# Side-chain swaps in a minibinder against a DUF115 domain-containing protein

The starting design was a 63-residue helical minibinder, and its target was a DUF115 domain-containing protein from unclassified Candidatus Poseidoniales.

Target sequence: MAGLIRRMVLRPTEVAILGAAVEADEVLRVLERPALLVAADGSAGVLSTLPDSTAERAWSRLACIVSDGDGGQGTIEAVKRGIPVFLHAHGDNFAEWASLLEIAAGSATPSPLVLTHQTPTTIPGMHNPGGFTDGDRAACVVRSMGVPNEAITMLGTRIDVVGRWSGVTDPDTKMQKLQWMDRVLRTLEINY

Starting binder: SDLIKKLMPAFAFNISDGGEDELDEFIENFLKNLAGESEEDKKFARKFLRALKKYLKKKWKNQ

Modelled complex:
Amino acid sequence: MAGLIRRMVLRPTEVAILGAAVEADEVLRVLERPALLVAADGSAGVLSTLPDSTAERAWSRLACIVSDGDGGQGTIEAVKRGIPVFLHAHGDNFAEWASLLEIAAGSATPSPLVLTHQTPTTIPGMHNPGGFTDGDRAACVVRSMGVPNEAITMLGTRIDVVGRWSGVTDPDTKMQKLQWMDRVLRTLEINY
Amino acid sequence: SDLIKKLMPAFAFNISDGGEDELDEFIENFLKNLAGESEEDKKFARKFLRALKKYLKKKWKNQ
Repeated sequence: MAGLIRRMVLRPTEVAILGAAVEADEVLRVLERPALLVAADGSAGVLSTLPDSTAERAWSRLACIVSDGDGGQGTIEAVKRGIPVFLHAHGDNFAEWASLLEIAAGSATPSPLVLTHQTPTTIPGMHNPGGFTDGDRAACVVRSMGVPNEAITMLGTRIDVVGRWSGVTDPDTKMQKLQWMDRVLRTLEINY
Repeated sequence: SDLIKKLMPAFAFNISDGGEDELDEFIENFLKNLAGESEEDKKFARKFLRALKKYLKKKWKNQ
């Protein structure tokens, strides 16, 4: 964790948070800058859609994943690469967690796994709404490490559509959670 | 289900330098306290704790 925090704040580095609706061209544009990537949900899957050399540059910039464990092949690949994962714990996702733990244990260098189980951070005057998305949780995690708002770029974070990189989810339930995400991001004063 | 609340203390071993014996004692006591739970929940808890133990042993070896 100390190494992750140093990457994020000791160099004045842009942090681009990849949301579930992220497109490949958004990642390509960010890679023209010295930005770190943080992937919410299954959004690391967008990296597999890039040309091979560009994909490897993007993987080298991926600082961490923020997920509840239902992030699909992108999250699995990140764990195989030893990329830190912030796992949100809820009662429905322990099978996915067991699978990720086994993958991490099979790797030469297991991914650091960090539990998030209500909030990774408390925002003054804000209640934890419950049922929020990995996207706003990722913003909370990055802010909790000391990254200021002006260094955070939200990519592919939308309230009007269930993104391609969402896990297996009921669309109506996801749309409701996106309303809570909007409230969290507005409270954090993060533009998206 | 309440299973997440019951399993959360196991994650303290992820951030501790605790030994394998302490983890084994936690796992044994946790599984004993599941006696009244469904067989499905017991099977799941065993699978999860086995995976966690394997992960932590690998992590401790790499320290």

The binder's first and third helices lay against a target helix bearing Phe94, Trp97 and Leu101, and reached the neighbouring loops and strands. All structures and binding effects here were computed and would need experimental confirmation. Every swap was made in the binder, and each design was compared with the current lead, initially the starting sequence.

## Y55A+K59S

In helix 3, Tyr55 rested against target Leu101, Ala104, Pro110 and Leu113 and hydrogen-bonded to the backbone of Ser111 and Leu113. Lys59 grazed target Pro110. With Y55A+K59S, predicted affinity fell, and no reliable pose emerged. Losing the well-connected tyrosine was the likelier cause, although the swaps were not separated.

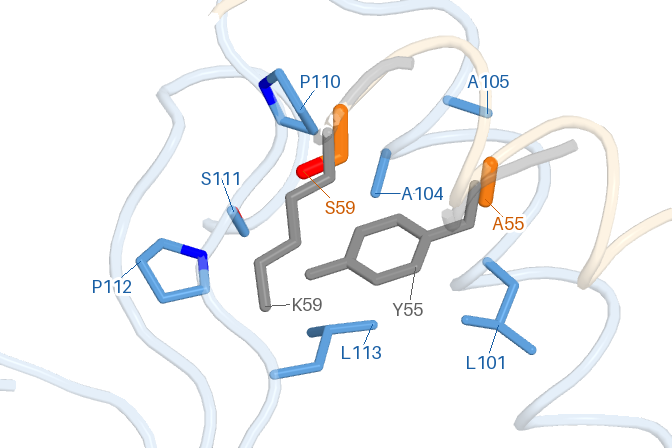
Y55A+K59S overlaid on the earlier pose near target Leu101, Pro110 and Leu113, with old side chains gray, new ones orange and target residues blue. These views use one predicted model apiece and draw its polar contacts as dashes; some don't hold up in repeat predictions, and the text doesn't count them.

## A51Q

Ala51, in helix 3, faced target Ala98, Leu101 and Glu102. Once A51Q was introduced, the binder became a weaker predicted binder, with no dependable placement. Glutamine probably needed more room than the two facing helices allowed.

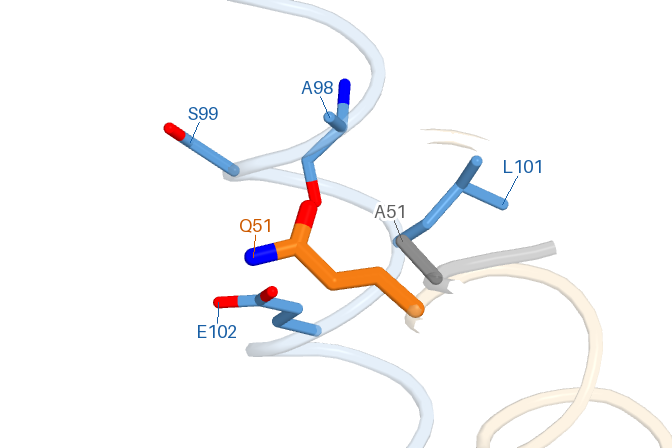
A51Q overlaid on the earlier pose beside target Ala98, Leu101 and Glu102.

## I4S+M8Y

In helix 1, Ile4 touched target Ala89, His90, Gly91 and Phe94, while Met8 had no steady partner. The I4S+M8Y pair boosted predicted affinity and became the current lead.

Tyr8 settled against target Ala89, Phe94 and Trp97, hydrogen-bonding to Asn93 and the backbone of His90 and Gly91. Ser4 kept only Phe94, and binder Tyr55 lost its bond to target Leu113. Tyrosine plausibly suited this site by offering a ring to the aromatics and a hydroxyl to the loop, perhaps helped by the space Ser4 left.

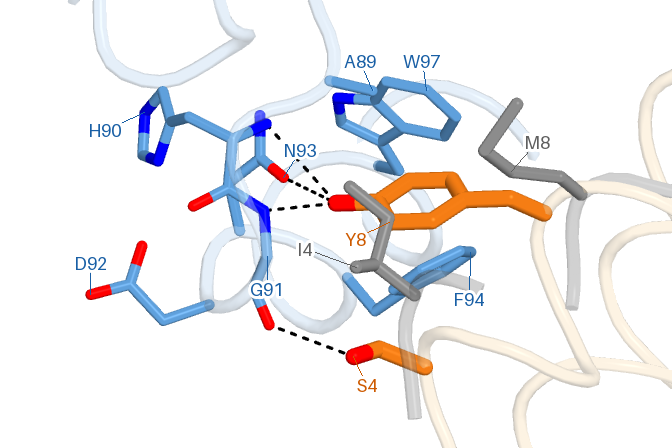
I4S+M8Y beside target Ala89, His90, Gly91, Asn93, Phe94 and Trp97.

## I15L+S16N

Further along helix 1, Ile15 brushed target Leu113 and Ser16 brushed target Gly125. With I15L+S16N, computed affinity rose, and both swaps were kept. Leu15 met target Leu113 and Leu115, while Asn16 hydrogen-bonded to the Gly125 backbone. Either the fuller hydrophobic contact or the longer polar reach could have contributed.

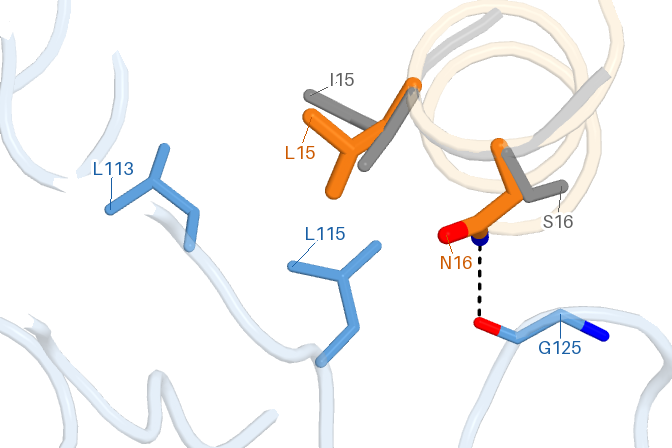
I15L+S16N with target Leu113, Leu115 and Gly125.

## F44I

Phe44, in helix 3, leaned on target Phe94 and Ala95. Once F44I was introduced, the binder was predicted to bind more tightly, and this became the current lead. Ile44 only skimmed Phe94, so the contacts did not explain the gain.

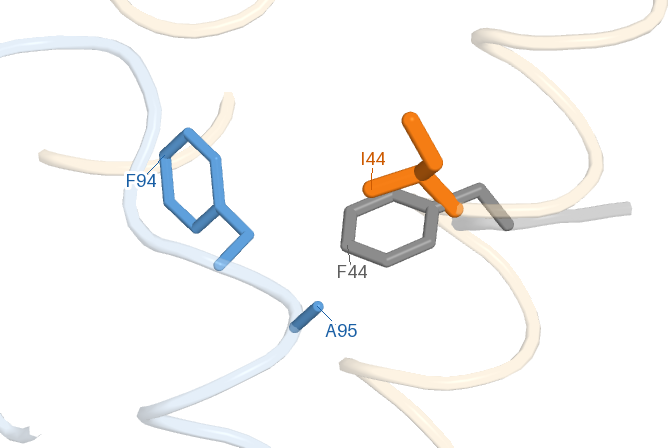
F44I next to target Phe94 and Ala95.

## A51I

Binder Ala51 still sat against target Ala98, Leu101 and Glu102. The A51I mutation severely compromised predicted affinity and left no credible pose. A hydrophobic replacement had now failed like a polar one, suggesting that size was the problem.

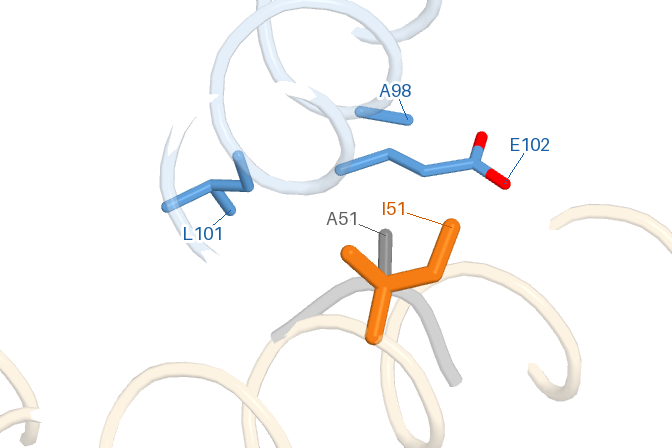
A51I beside target Ala98, Leu101 and Glu102.

## L7K+F48W+A51L

Binder Leu7 touched target Phe94, Phe48 spanned target Phe94, Trp97, Ala98 and Leu101, and Ala51 lay alongside. With L7K+F48W+A51L, modelled affinity fell sharply, and the binder could not be reliably placed. Enlarging Ala51 might have sufficed, but a charge beside Phe94 or a bulkier ring could also have hurt.

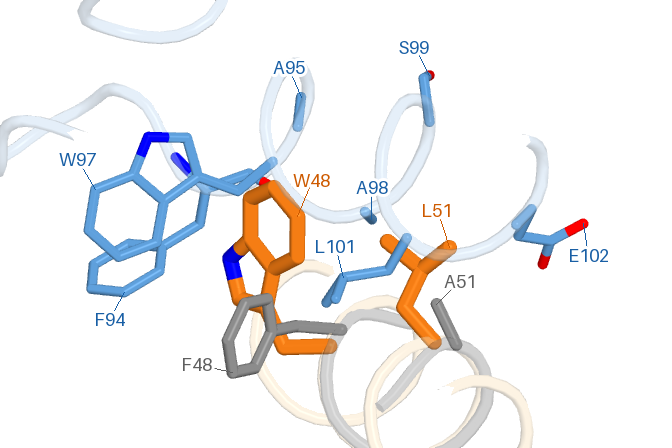
F48W and A51L overlaid on the earlier pose near target Phe94, Trp97, Ala98 and Leu101.

## L52A

Leu52, in helix 3, contacted target Leu101. Once L52A was introduced, predicted binding tightened, and the swap was carried forward.

Ala52 made only marginal contact, but helix 1 changed its hold. Binder Leu3 gained target Phe94, and Tyr8 exchanged its bond to the target His90 backbone for backbone bonds to Asp92 and Asn93. Binder Phe11 and Leu15 lost target Leu87 and Leu113, respectively. The smaller side chain may have let the helices settle differently.

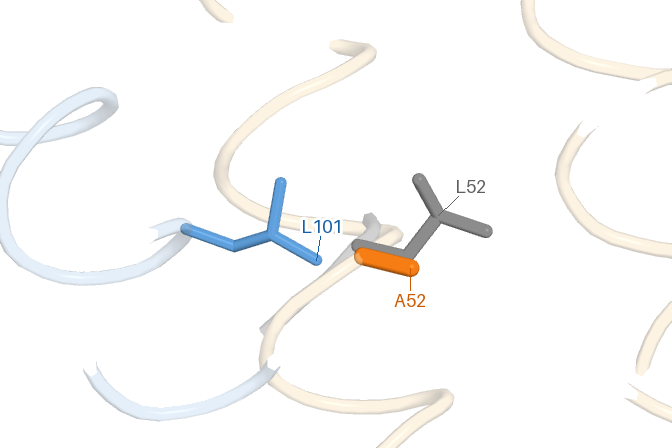
L52A facing target Leu101.

## S4K+Y8M

Binder Ser4 touched target Gly91 and Phe94. Tyr8 nestled among target Ala89, Phe94, Trp97 and Met126 while hydrogen-bonding to the loop from Gly91 to Asn93. The S4K+Y8M pair greatly compromised computed affinity, leaving no trustworthy pose. Methionine could not reproduce the hydroxyl's bonds, and lysine may have crowded the loop.

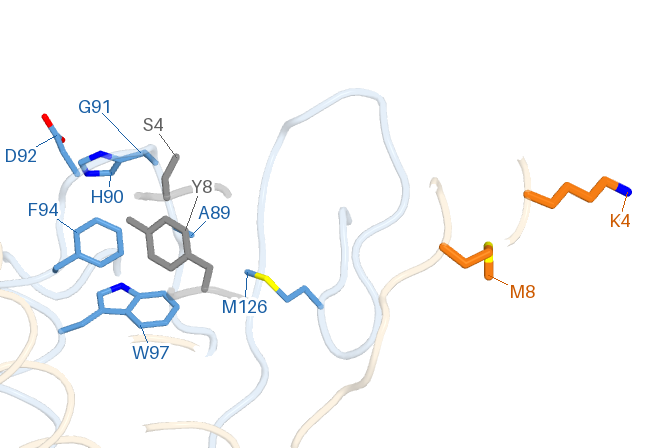
S4K+Y8M overlaid on the earlier pose near target Gly91, Asp92, Phe94 and Trp97.

## F11Q+L15V+Y55E

Binder Phe11 contacted target Trp97, Leu101, Leu113 and Leu115, and Leu15 touched Leu115. Tyr55 remained between target Leu101 and Pro110, bonded to the Ser111 backbone. With F11Q+L15V+Y55E, predicted affinity dropped steeply, and no convincing complex formed. Trading two rings for polar groups and shortening a leucine probably stripped the hydrophobic centre, though no single swap could be blamed.

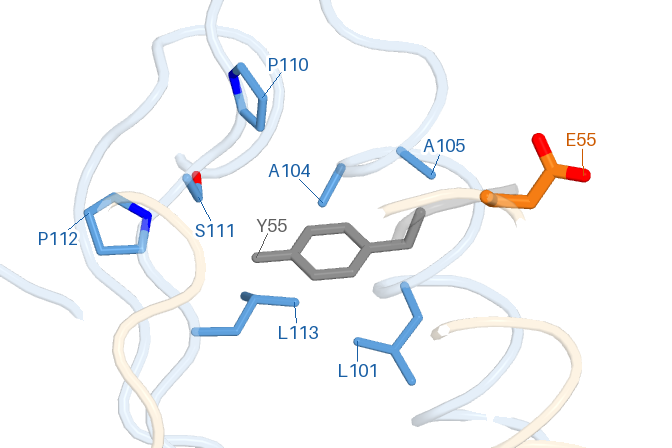
Y55E among target Leu101, Ala104, Pro110 and Leu113.

## K6R+K59W+N62S

Lys6, in helix 1, had no stable target contact. Late in helix 3, Lys59 grazed target Pro110 and Asn62 hydrogen-bonded to the target Ala108 backbone. Once K6R+K59W+N62S was introduced, the binder became a tighter predicted binder and the current lead.

Trp59 lay against target Pro112, Ser62 met Pro110, and Arg6 still had no partner. Binder Phe48 lost target Leu101. Aromatic rings pair well with proline, making Trp59 a plausible but unproven contributor.

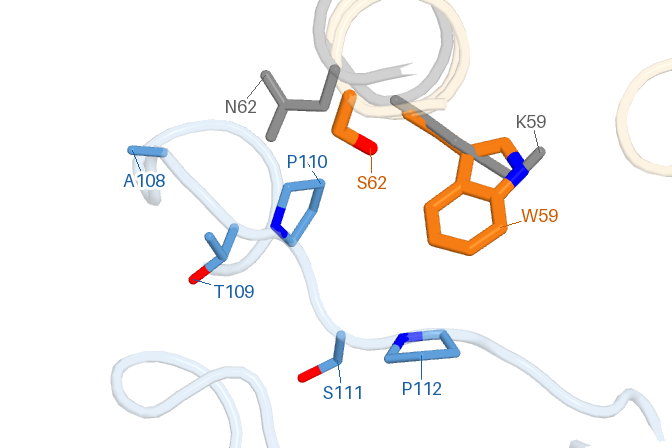
K59W and N62S along target Ala108, Pro110 and Pro112.

## A12Y

Ala12, in helix 1, sat against target Gly125 and Met126. The A12Y mutation heavily compromised predicted affinity.

Tyr12 reached target Leu115 and bonded to the Gly125 backbone, and binder Phe48 regained target Leu101. However, binder Tyr8 lost its contact with target Gly91 and its backbone bonds to Gly91 and Asp92. The added bulk probably displaced Tyr8, costing more than the new contacts supplied.

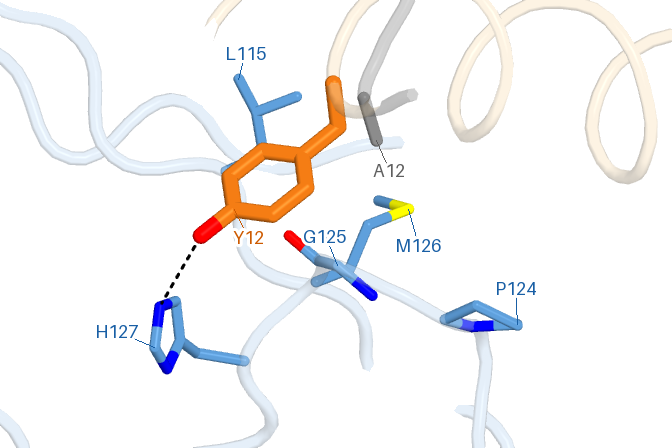
A12Y near target Leu115, Gly125 and Met126.

## A51M+K54R

In helix 3, Ala51 touched target Ala98 and Glu102, and Lys54 formed a salt bridge with Glu102. With A51M+K54R, computed affinity fell sharply, and the pose became uncertain. Arginine preserved the charge, so suspicion fell mainly on methionine, consistent with the other enlargements of Ala51.

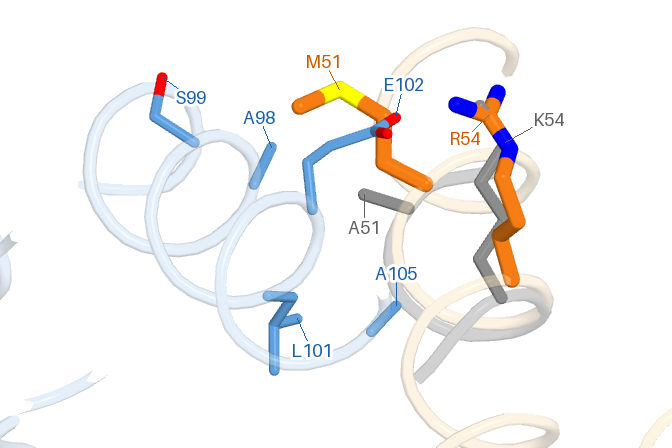
A51M+K54R overlaid on the earlier pose beside target Ala98, Leu101 and Glu102.

## A12V+K58Q

Binder Ala12 adjoined target Gly125 and Met126. Lys58, in helix 3, ran along target Ala105, Ala108 and Pro110, bonding to the backbone of Ala105 and Ser107. Once A12V+K58Q was introduced, predicted binding became much weaker.

Val12 added target Leu115, and Gln58 bonded to the backbone of target Ser107 and Ala108. Binder Tyr8 lost the same contacts as with A12Y, which pointed to crowding at position 12, although Gln58 may have shared the cost.

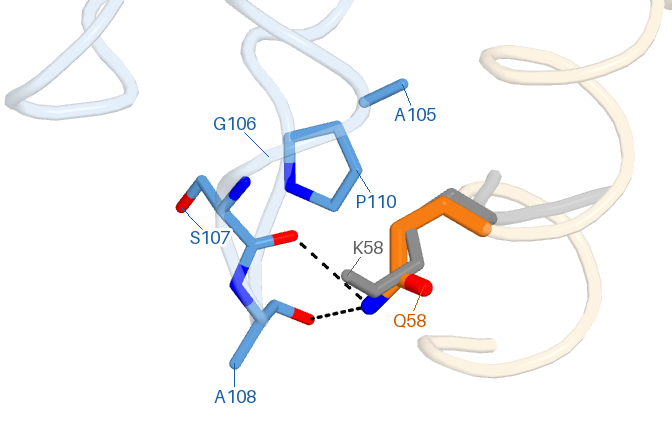
K58Q beside target Ala105, Ser107, Ala108 and Pro110.

## F48P

Phe48, midway along helix 3, rested against target Phe94 and Trp97. The F48P mutation badly compromised modelled affinity, and no reliable pose remained. Proline removed the aromatic contact and, lacking a backbone NH, probably disrupted the helix too.

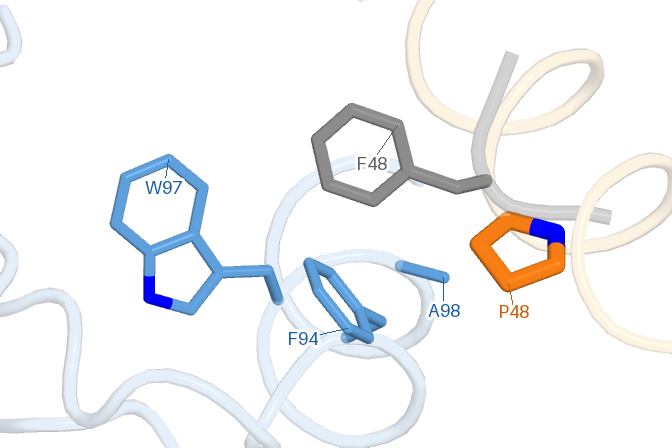
F48P overlaid on the earlier pose near target Phe94, Trp97 and Ala98.

## F11K

Phe11, in helix 1, sat among target Trp97, Leu101, Leu113 and Leu115. With F11K, predicted affinity fell steeply. The binder adopted a different pose, with a backbone-to-backbone hydrogen bond between Lys11 and target His117. Burying a charge in the original hydrophobic patch was probably too costly.

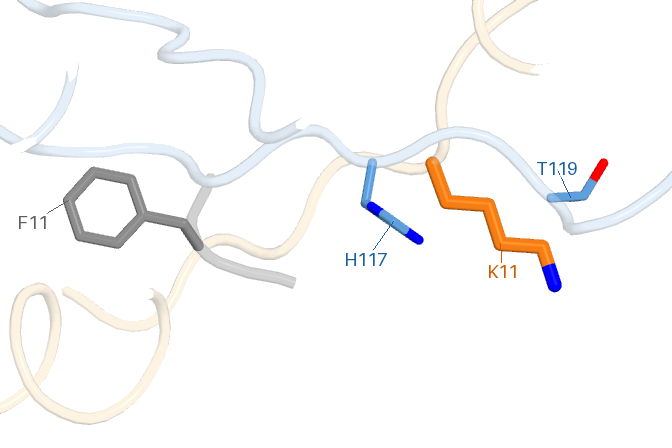
F11K near target His117 and Thr119, with the old binder overlaid on the new pose.

## L3F

Leu3, at the start of helix 1, touched target Phe94. Once L3F was introduced, the binder became a weaker predicted binder. Phe3 kept that contact and binder Ser4 gained it, while binder Pro9 lost target Ile123. These small shifts did not clearly explain the decline.

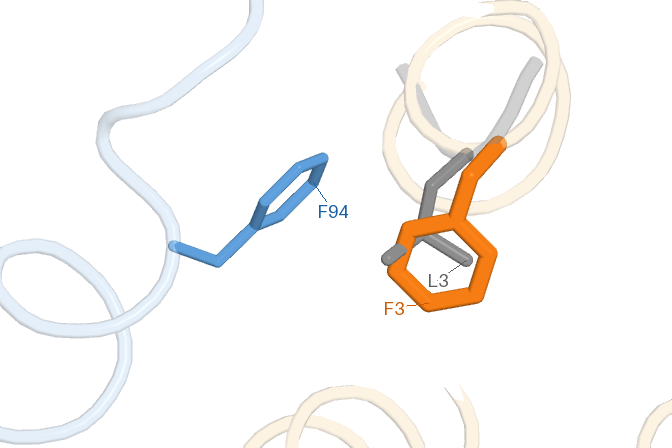
L3F beside target Phe94.

## The final design

The best design carried I4S+K6R+M8Y+I15L+S16N+F44I+L52A+K59W+N62S. It was predicted to bind far better than the start, with a confidently modelled interface.

Final binder: SDLSKRLYPAFAFNLNDGGEDELDEFIENFLKNLAGESEEDKKIARKFLRAAKKYLKKWWKSQ

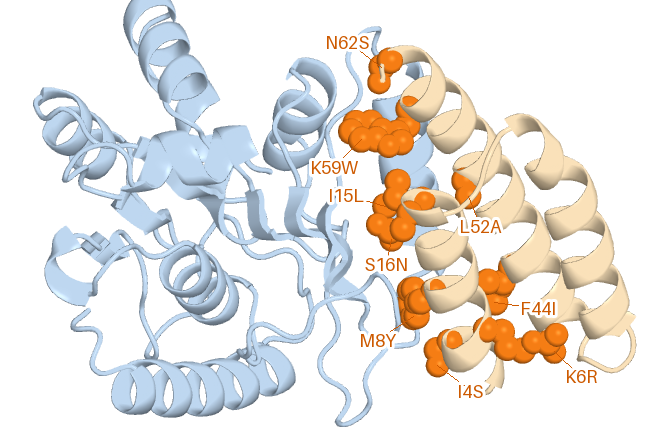
The final complex, with the target pale blue, the binder pale orange and side chains that differ from the start as orange spheres.

## What this target wants from a binder

The predictions favored aromatic side chains at the centre of the interface: binder Phe11 against target Trp97 and its neighbouring leucines, and Phe48 against Phe94 and Trp97. They also favored tyrosines at positions 8 and 55, which combined hydrophobic contact with hydrogen bonds to target loops, although neither was tested alone.

Around the edge, the best-predicted binder placed Leu15 at target Leu115, Asn16 at Gly125, Lys54 at Glu102, Lys58 along the loop after Ala105, and Trp59 at Pro112. None of these was tested in isolation either.

Elsewhere, the predictions favored less bulk: alanine at binder positions 12, 51 and 52, isoleucine over phenylalanine at 44, and leucine over phenylalanine at 3. They argued against enlarging Ala12 or Ala51, putting charge at position 11, placing proline at 48, or adding contacts at the expense of Tyr8's hydrogen bonds.